# An antibody Fv against a tRNA adenosine deaminase

An arginine on a target loop, paired with aspartates from the antibody, stood out at this site on tRNA(adenine(34)) deaminase from Bacillota. Nearby, CDR-H3 of the starting Fv lay along a target strand. Every gain, loss and unchanged result described here was estimated by computation, as were the structures, and none was measured.

Target: MNDQEFMGYAIEEAKKAEALGEVPIGAIIVYQGDIIASAFNLREKLQTTSSHAEMLAIDKANETMGSWRLEDCTLYVTLEPCPMCAGAILQSRIARVVYGANDPKAGCAGRYLTY

Starting design: VH: EVQLVESGGGLVQPGRSLRLSCAASGFTSIDLDDHWVRQAPGKGLEWVSGIDAIDGEIGYADSVKGRFIISRDNAKNSLHLQMNSLRVEDTALYYCAKQQLVIERFNSDSPGGQGRVWGQGTTVTVSS VL: QSVLTQPPSVSGAPGQRVTISCTGSSSNSIVRNNVHWYQQLPGTAPKLLIYDNNYRASGVPDRFSGSKSGTSASLAITGLQAEDEADYYCQSHPFGEVVLVFGGGTRLTVL

Folding the sequences together gives this model.
Amino acid sequence: MNDQEFMGYAIEEAKKAEALGEVPIGAIIVYQGDIIASAFNLREKLQTTSSHAEMLAIDKANETMGSWRLEDCTLYVTLEPCPMCAGAILQSRIARVVYGANDPKAGCAGRYLTY
Amino acid sequence: EVQLVESGGGLVQPGRSLRLSCAASGFTSIDLDDHWVRQAPGKGLEWVSGIDAIDGEIGYADSVKGRFIISRDNAKNSLHLQMNSLRVEDTALYYCAKQQLVIERFNSDSPGGQGRVWGQGTTVTVSS
Amino acid sequence: QSVLTQPPSVSGAPGQRVTISCTGSSSNSIVRNNVHWYQQLPGTAPKLLIYDNNYRASGVPDRFSGSKSGTSASLAITGLQAEDEADYYCQSHPFGEVVLVFGGGTRLTVL
Repeated sequence: MNDQEFMGYAIEEAKKAEALGEVPIGAIIVYQGDIIASAFNLREKLQTTSSHAEMLAIDKANETMGSWRLEDCTLYVTLEPCPMCAGAILQSRIARVVYGANDPKAGCAGRYLTY
Repeated sequence: EVQLVESGGGLVQPGRSLRLSCAASGFTSIDLDDHWVRQAPGKGLEWVSGIDAIDGEIGYADSVKGRFIISRDNAKNSLHLQMNSLRVEDTALYYCAKQQLVIERFNSDSPGGQGRVWGQGTTVTVSS
Repeated sequence: QSVLTQPPSVSGAPGQRVTISCTGSSSNSIVRNNVHWYQQLPGTAPKLLIYDNNYRASGVPDRFSGSKSGTSASLAITGLQAEDEADYYCQSHPFGEVVLVFGGGTRLTVL
């Protein structure tokens, strides 16, 4: 299975967010070729700052793996991660992030991850 | 592209010390973990030591524990190995290897994932 | 301290298929860990060949493939060529530990 196929699953999660009137952002986490977590944006429904697709996917992956560490995992997300999510990605030790579209105002893939 | 260059190797007598360094150049991301790996002449690859680049957790192979000290200089983004009480069996080519966080925009031609980056190694010879 | 077990050598004629096994132990099970494969040509640094069990690194021909089943991983080389003569190492990164574990290496001879 390749990046295109996995991004397709992240896009299906984004459609669920869109159906709820949320910003259409979806995320999945992959380990050993298996999807271990899927999530979509729920910030408006849950009224919590942290309910981004990436954050929810990380929490689910932590539960599935029984660990705060997500070493050797890949996160697929439909939009460039913001600084909050980029920090969580780093702290979880996720090895690779593949994102679908740039976010020129809120995204930080090229600017903040070179601290 | 990222390149790793090891330095500090040389010829020393048993019981002496050497300090190895690994410098990264080119466009780099944040390191997740860094490792030293060695290869004795005619032998296979042997892991020596590693460090989690985020929280500083360290591991050592039993064969070097208590004699070798791994460290990072975060300001210079350099990796070091202080090798004390050297023995003949420490003779090897020493490589540094780094795993960095990769964040990239989707490219349908991408094969997925990236492995660790390796240097070309620095030779340590321990001989009387 | 833990090792992955590989056969010390394998051989094949040009055009044939060979496989190299990599087996974990009770102290280093590869069931939950990704396995990577490196090719080392004489006098050179190891080169990543296969990562995350079955993905080919950039520039690696599709006659190289990896697989993992249970406690064993395998590197397969089809259409064997003279330039494939090298040492091959498997490597795992045990989940949650600051360690790399290498196999003992396999020397491939092309007859």

HC and LC mark the binder's heavy and light chains, and residues without a prefix belong to the target. Numbering runs sequentially along each chain and follows no antibody scheme.

## 1. LC G96D

LC G96D was predicted to be harmless, and the starting design remained the running best. The backbone of this CDR-L3 glycine had hydrogen-bonded to Glu71, whereas aspartate bonded to Ser67. One polar contact apparently made up for the other.

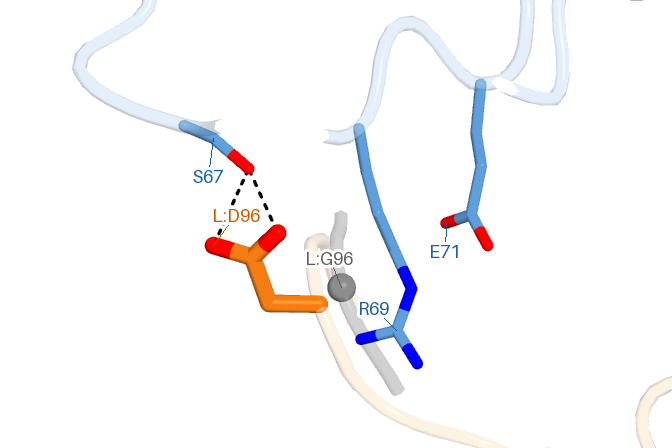
LC G96D, with the old residue in gray, the new side chain in orange, and target Ser67, Arg69 and Glu71 in blue. Only one of the repeated predictions is pictured each time, with dashes for its possible hydrogen bonds; only those that persist from model to model count as bonds in the text.

## 2. HC Q114E

HC Q114E left the modelled interface about as good as before and was not kept. Neither glutamine nor glutamate at this CDR-H3 position had lasting contact with the target. HC Arg105 lost its hydrogen bond to the Gly100 backbone at no evident cost.

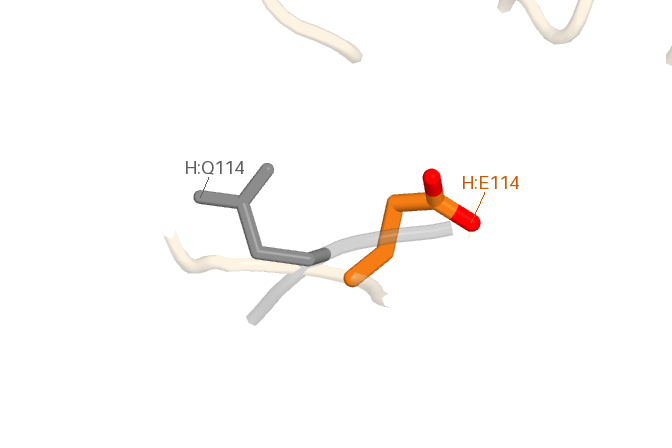
HC Q114E, with no target residue near enough to draw.

## 3. HC L101V and LC R32M

Together, HC L101V and LC R32M were expected neither to help nor to hurt, and were set aside. In CDR-H3, leucine had rested against Leu113, while the shorter valine only grazed Leu90, Ile94 and Ala95. In CDR-L1, methionine kept the backbone hydrogen bond to Tyr31 but lost arginine's bonds to Gln32 and Met65.

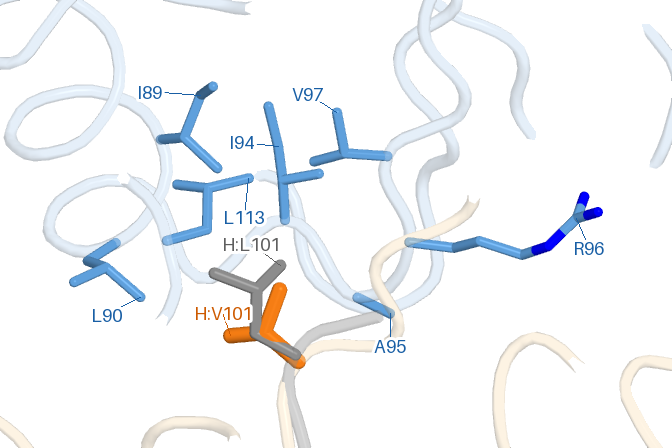
HC L101V beside target Leu90, Ile94, Ala95 and Leu113.

## 4. LC R32L

With LC R32L the Fv was about as likely to bind, by the model, so the running best stood. Again the bonds to Gln32 and Met65 went, while the Tyr31 bond, made by the binder's backbone, survived. HC Gly112 gained a backbone bond to Arg96. The side chain of LC Arg32 seemed dispensable.

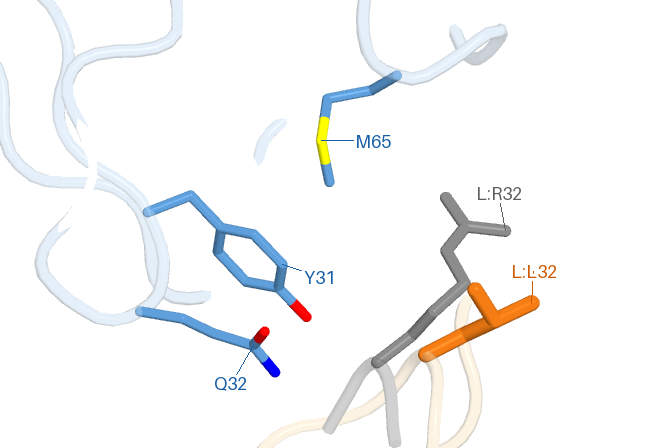
LC R32L near target Tyr31, Gln32 and Met65.

## 5. HC L101M and HC R105K

With HC L101M and HC R105K, the modelled interface improved, giving a new running best. Where leucine had leaned on Leu113 alone, methionine also reached Ile89 and Leu90. Lysine retained arginine's contacts with Tyr99 and Asn102, though not those with Gly100 and Ala101. A flexible nonpolar side chain plausibly fitted the hydrophobic patch better, but neither edit was tested alone.

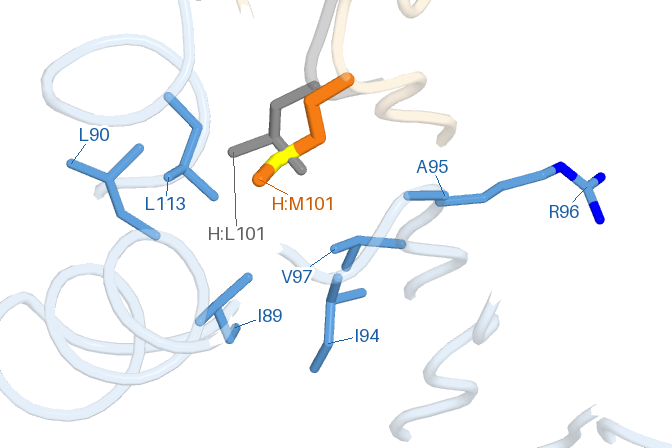
HC L101M among target Ile89, Leu90 and Leu113.

## 6. HC K105L, LC N34R and LC G96Y

The combination of HC K105L, LC N34R and LC G96Y was predicted to be very harmful and was discarded. HC Leu105 stayed on Tyr99 but traded Asn102 for Ala101. LC Arg34 added a salt bridge to an existing contact with Asp72. LC Tyr96 lost glycine's bond to Glu71 and settled against Ser67, which LC Phe95 no longer reached. The loss could not be assigned to one edit, and the new salt bridge did not prevent it.

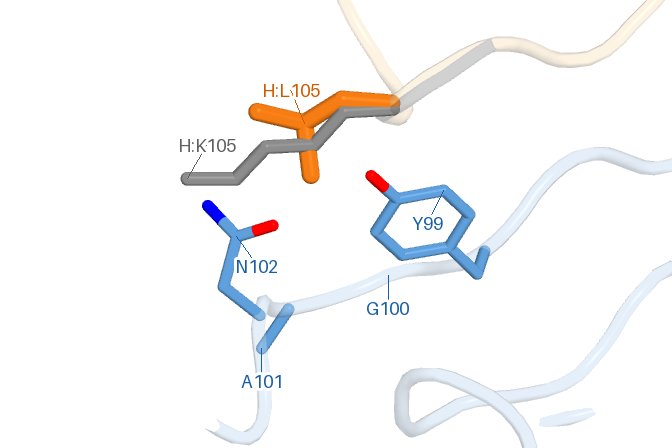
HC K105L next to target Tyr99, Ala101 and Asn102.

## 7. HC M101K

HC M101K made the Fv far less likely to bind, by the model, so methionine stayed. Its packing against Ile89, Leu90 and Leu113 gave way to glancing contacts, and HC Ile30 also lost Leu113. Lysine is similarly long and flexible, so the likely problem was placing a charge among nonpolar residues.

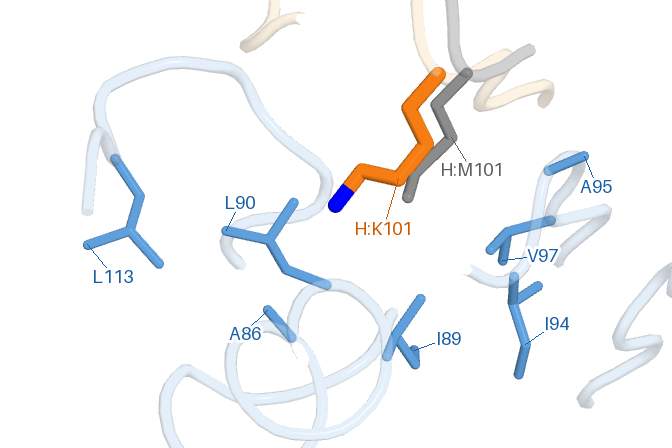
HC M101K with target Ile89, Leu90, Ile94 and Leu113.

## 8. HC L32D and HC M101V

Pairing HC L32D with HC M101V was expected to hurt badly, and neither was kept. In CDR-H1, leucine had lain against Arg93, but aspartate hardly reached it and formed no salt bridge. Valine only skimmed methionine's hydrophobic patch, and HC Asp55 lost its salt bridge to Arg93. Valine had been tolerated in place of leucine in design 3, which cast suspicion on the aspartate, although losing methionine may also have mattered.

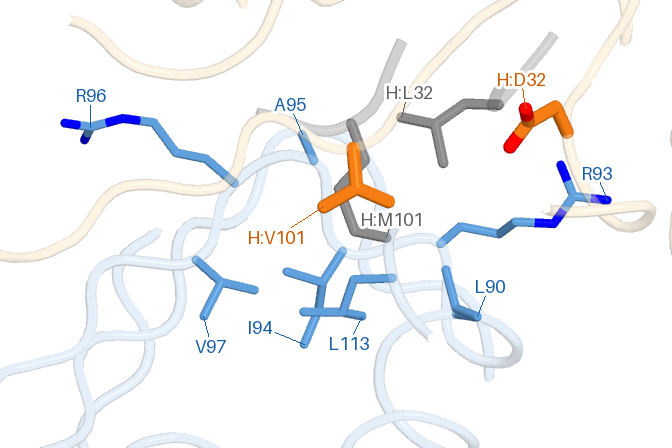
HC M101V and HC L32D near target Leu90, Arg93 and Leu113.

## 9. HC D31L, HC L32W and LC R32M

After HC D31L, HC L32W and LC R32M, the modelled interface deteriorated sharply, and the running best held. HC position 31 had no stable target contact either way, and LC Met32 preserved the backbone bonds to Tyr31 and Gln32. HC Trp32 met Glu71, whereas leucine had met Arg93. The bulky tryptophan was a reasonable but unproven suspect.

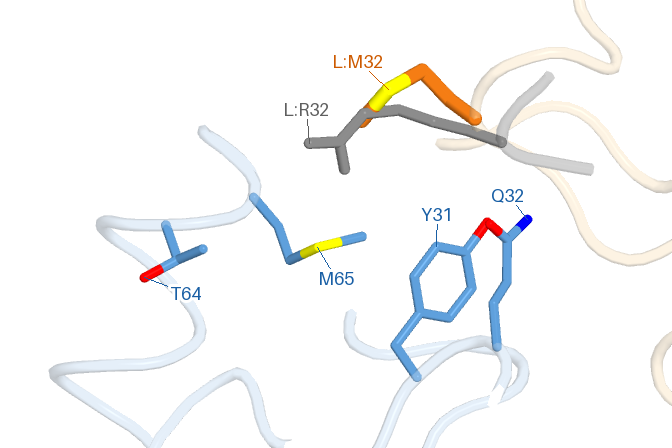
LC R32M beside target Tyr31, Gln32 and Met65.

## 10. LC P94E

LC P94E was predicted to be helpful and joined the running best. This CDR-L3 proline had only brushed Glu71, and glutamate made no lasting target contact. In CDR-L1, however, LC Asn33 and LC Asn34 gained backbone hydrogen bonds to Tyr31 and Asp72, respectively, while contacts elsewhere with Gln32, Leu90 and Arg93 lapsed. The benefit was probably indirect, perhaps because removing a rigid proline let the loops resettle.

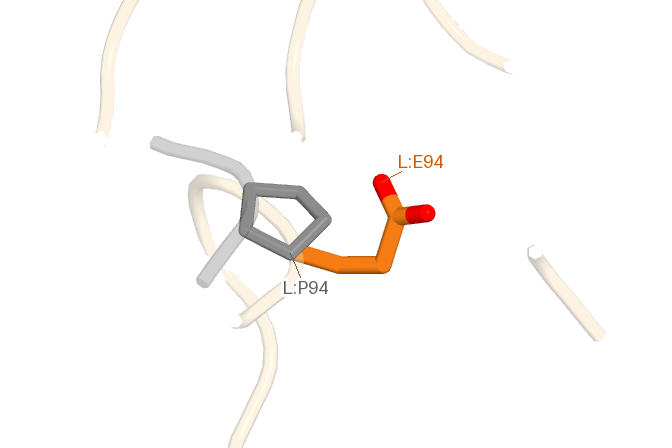
LC P94E, with no target residue within drawing distance.

## 11. LC N34H

LC N34H was predicted to be harmless but brought no gain, so asparagine remained. Histidine preserved the packing and backbone bond with Asp72 and also touched Gln32. The extra contact evidently added little.

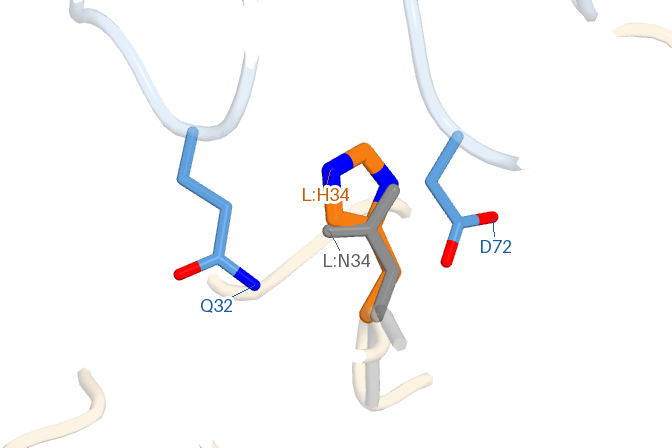
LC N34H with target Gln32 and Asp72.

## 12. HC E104F, HC S108H and LC F95H

A design carrying HC E104F, HC S108H and LC F95H was less likely to bind, by the model, and was dropped. HC Phe104 kept the backbone pairing with Val97 and Tyr99 and lay against Arg96 and Val98. It removed a like charge near Asp3, but also the salt bridge to Arg96. HC His108 pressed more closely on Gln4 than serine had. LC His95 exchanged packing on Ser67 for hydrogen bonds to Ser67 and Glu71 and contact with Arg69. The lost salt bridge may have outweighed these gains, though its effect was not isolated.

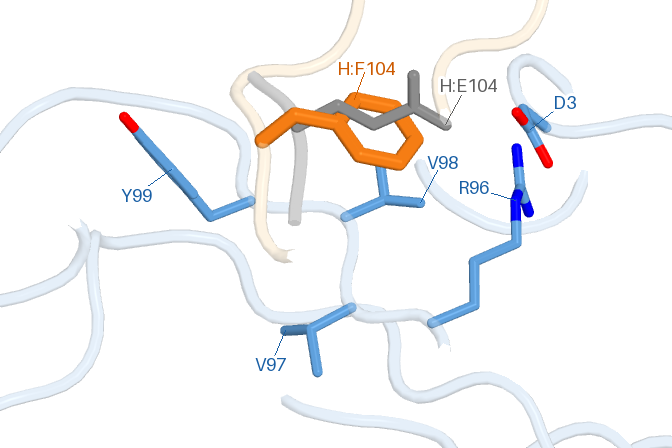
HC E104F near target Asp3, Arg96 and Val98.

## 13. HC I103F and HC F106V

HC I103F with HC F106V was expected to make little difference and was not adopted. Phenylalanine at HC 103 sat against Pro81 and Val97, replacing isoleucine's faint contacts. HC Val106 maintained the packing with Asp3, Gln4, Met7 and Val98, kept the backbone bond to Tyr99 and added Gly100. Either a ring was unnecessary at HC 106 or the edits offset each other.

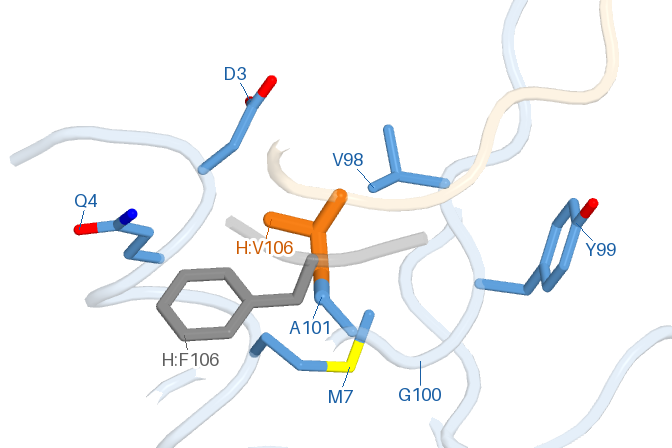
HC F106V among target Asp3, Gln4, Met7 and Val98.

## 14. HC K105Y

On its own, HC K105Y was predicted to be harmful, and lysine was retained. Tyrosine still lay against Tyr99 but contacted Gly100 and Ala101 in place of Asn102. Leucine had also missed Asn102, whereas arginine and lysine both reached it, suggesting that a long, flexible, basic side chain suited this spot.

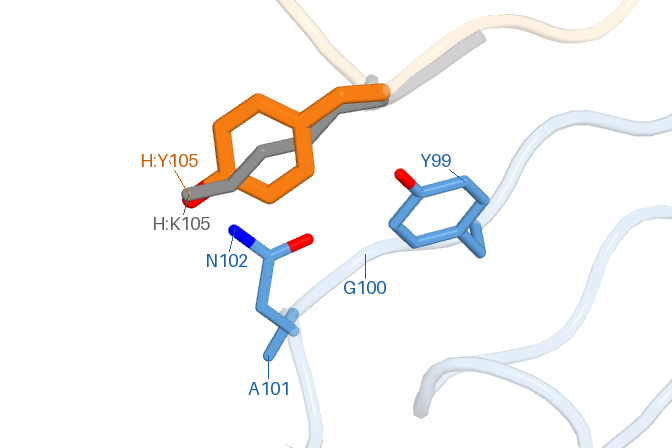
HC K105Y beside target Tyr99, Gly100, Ala101 and Asn102.

## 15. HC Q100F, LC N33T and LC Y55L

HC Q100F, LC N33T and LC Y55L were together expected to help, and all entered the running best. HC Phe100 only grazed Ala95, as glutamine had. LC Thr33 gave up asparagine's hydrogen bonds to Tyr31 and Asp72, and LC Leu55 in CDR-L2 lost tyrosine's faint touch on Met1. These contacts did not explain the gain. It may have come through LC Phe95, which now also nestled against Met65, Arg69 and Glu71.

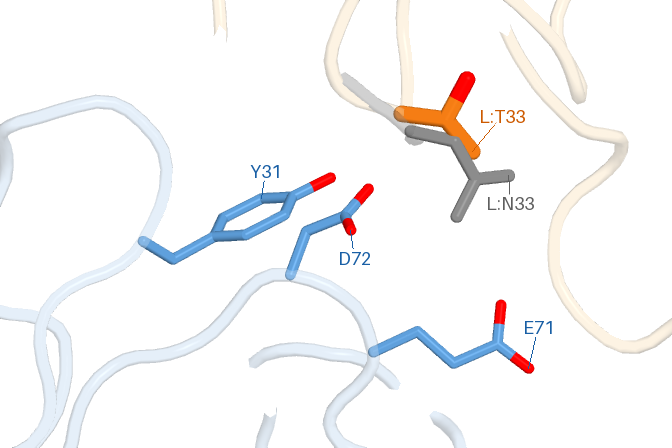
LC N33T near target Tyr31, Glu71 and Asp72.

## 16. HC I54V, HC M101Y and LC T33Y

With HC I54V, HC M101Y and LC T33Y, the modelled interface deteriorated greatly, and none was carried forward. HC Val54 in CDR-H2 kept isoleucine's contacts with Leu90 and Arg93. HC Tyr101 held Ile89 but swapped Leu90 for Val97. LC Tyr33 gained hydrogen bonds to Tyr31 and Glu71, while LC His93 lost Glu71, LC Phe95 lost Met65 and HC Lys105 lost Asn102. Either large ring could have disturbed the fit.

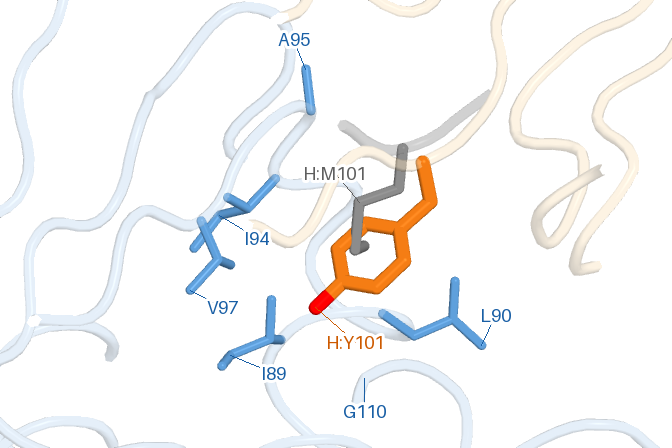
HC M101Y with target Ile89, Leu90 and Val97.

## 17. HC S29K and HC F106L

HC S29K plus HC F106L left the Fv less likely to bind, by the model, and the running best stood. HC Lys29 brushed Leu113, where serine had made no lasting contact, and HC Leu106 reproduced phenylalanine's contacts. Elsewhere, HC Val102 lost Arg96 and HC Lys105 lost Asn102, although HC Asp52 gained a salt bridge to Arg69. The edited positions offered no clear explanation.

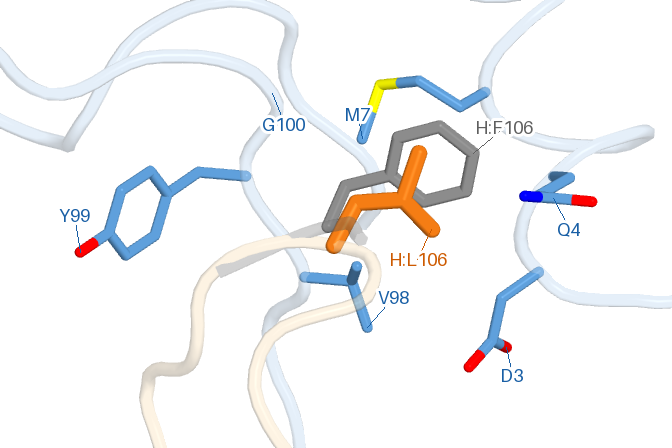
HC F106L among target Asp3, Gln4, Met7 and Val98.

## The overall best

Design 15 was the overall best, combining HC Q100F, L101M and R105K with LC N33T, Y55L and P94E. By the model, it was far more likely to bind than the start, and its interface was predicted with confidence.

Final design: VH: EVQLVESGGGLVQPGRSLRLSCAASGFTSIDLDDHWVRQAPGKGLEWVSGIDAIDGEIGYADSVKGRFIISRDNAKNSLHLQMNSLRVEDTALYYCAKQFMVIEKFNSDSPGGQGRVWGQGTTVTVSS VL: QSVLTQPPSVSGAPGQRVTISCTGSSSNSIVRTNVHWYQQLPGTAPKLLIYDNNLRASGVPDRFSGSKSGTSASLAITGLQAEDEADYYCQSHEFGEVVLVFGGGTRLTVL

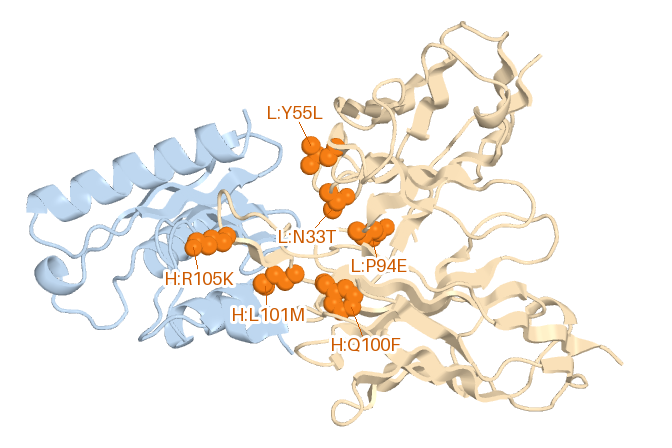
The whole final complex, with the target in pale blue, the binder in pale orange and the side chains changed from the start as orange spheres.

## What this target wanted from a binder

The predictions favored a CDR-H3 paired with the target strand, with HC Val102, HC Glu104 and HC Phe106 bonding backbone to backbone along Ala95, Val97 and Tyr99. The clearest side-chain preferences were flexible, nonpolar methionine at HC 101, against Ile89 and Leu90, and lysine at HC 105, along Tyr99 and Asn102. Less directly, they supported an acid at HC 104 opposite Arg96. Only hydrophobic residues were tried at HC 106, beside Met7 and Val98.

Around this core, the favored design met Arg93 with HC Asp52 and HC Asp55, Arg69 with HC Glu57, and Leu90 with HC Ile30 and HC Ile54. The ring of LC Phe95 covered Met65, Ser67, Arg69 and Glu71, while CDR-L1 relied largely on backbone hydrogen bonds and tolerated single edits at LC 32 and LC 34. Glutamate was preferred to proline at LC 94 despite having no lasting target contact.

The predictions argued against lysine at HC 101 and tyrosine at HC 105. Aspartate or tryptophan at HC 32, tyrosine at HC 101 and leucine at HC 105 also looked risky, although each appeared only alongside other edits. An added contact, even a salt bridge, did not guarantee a better predicted design.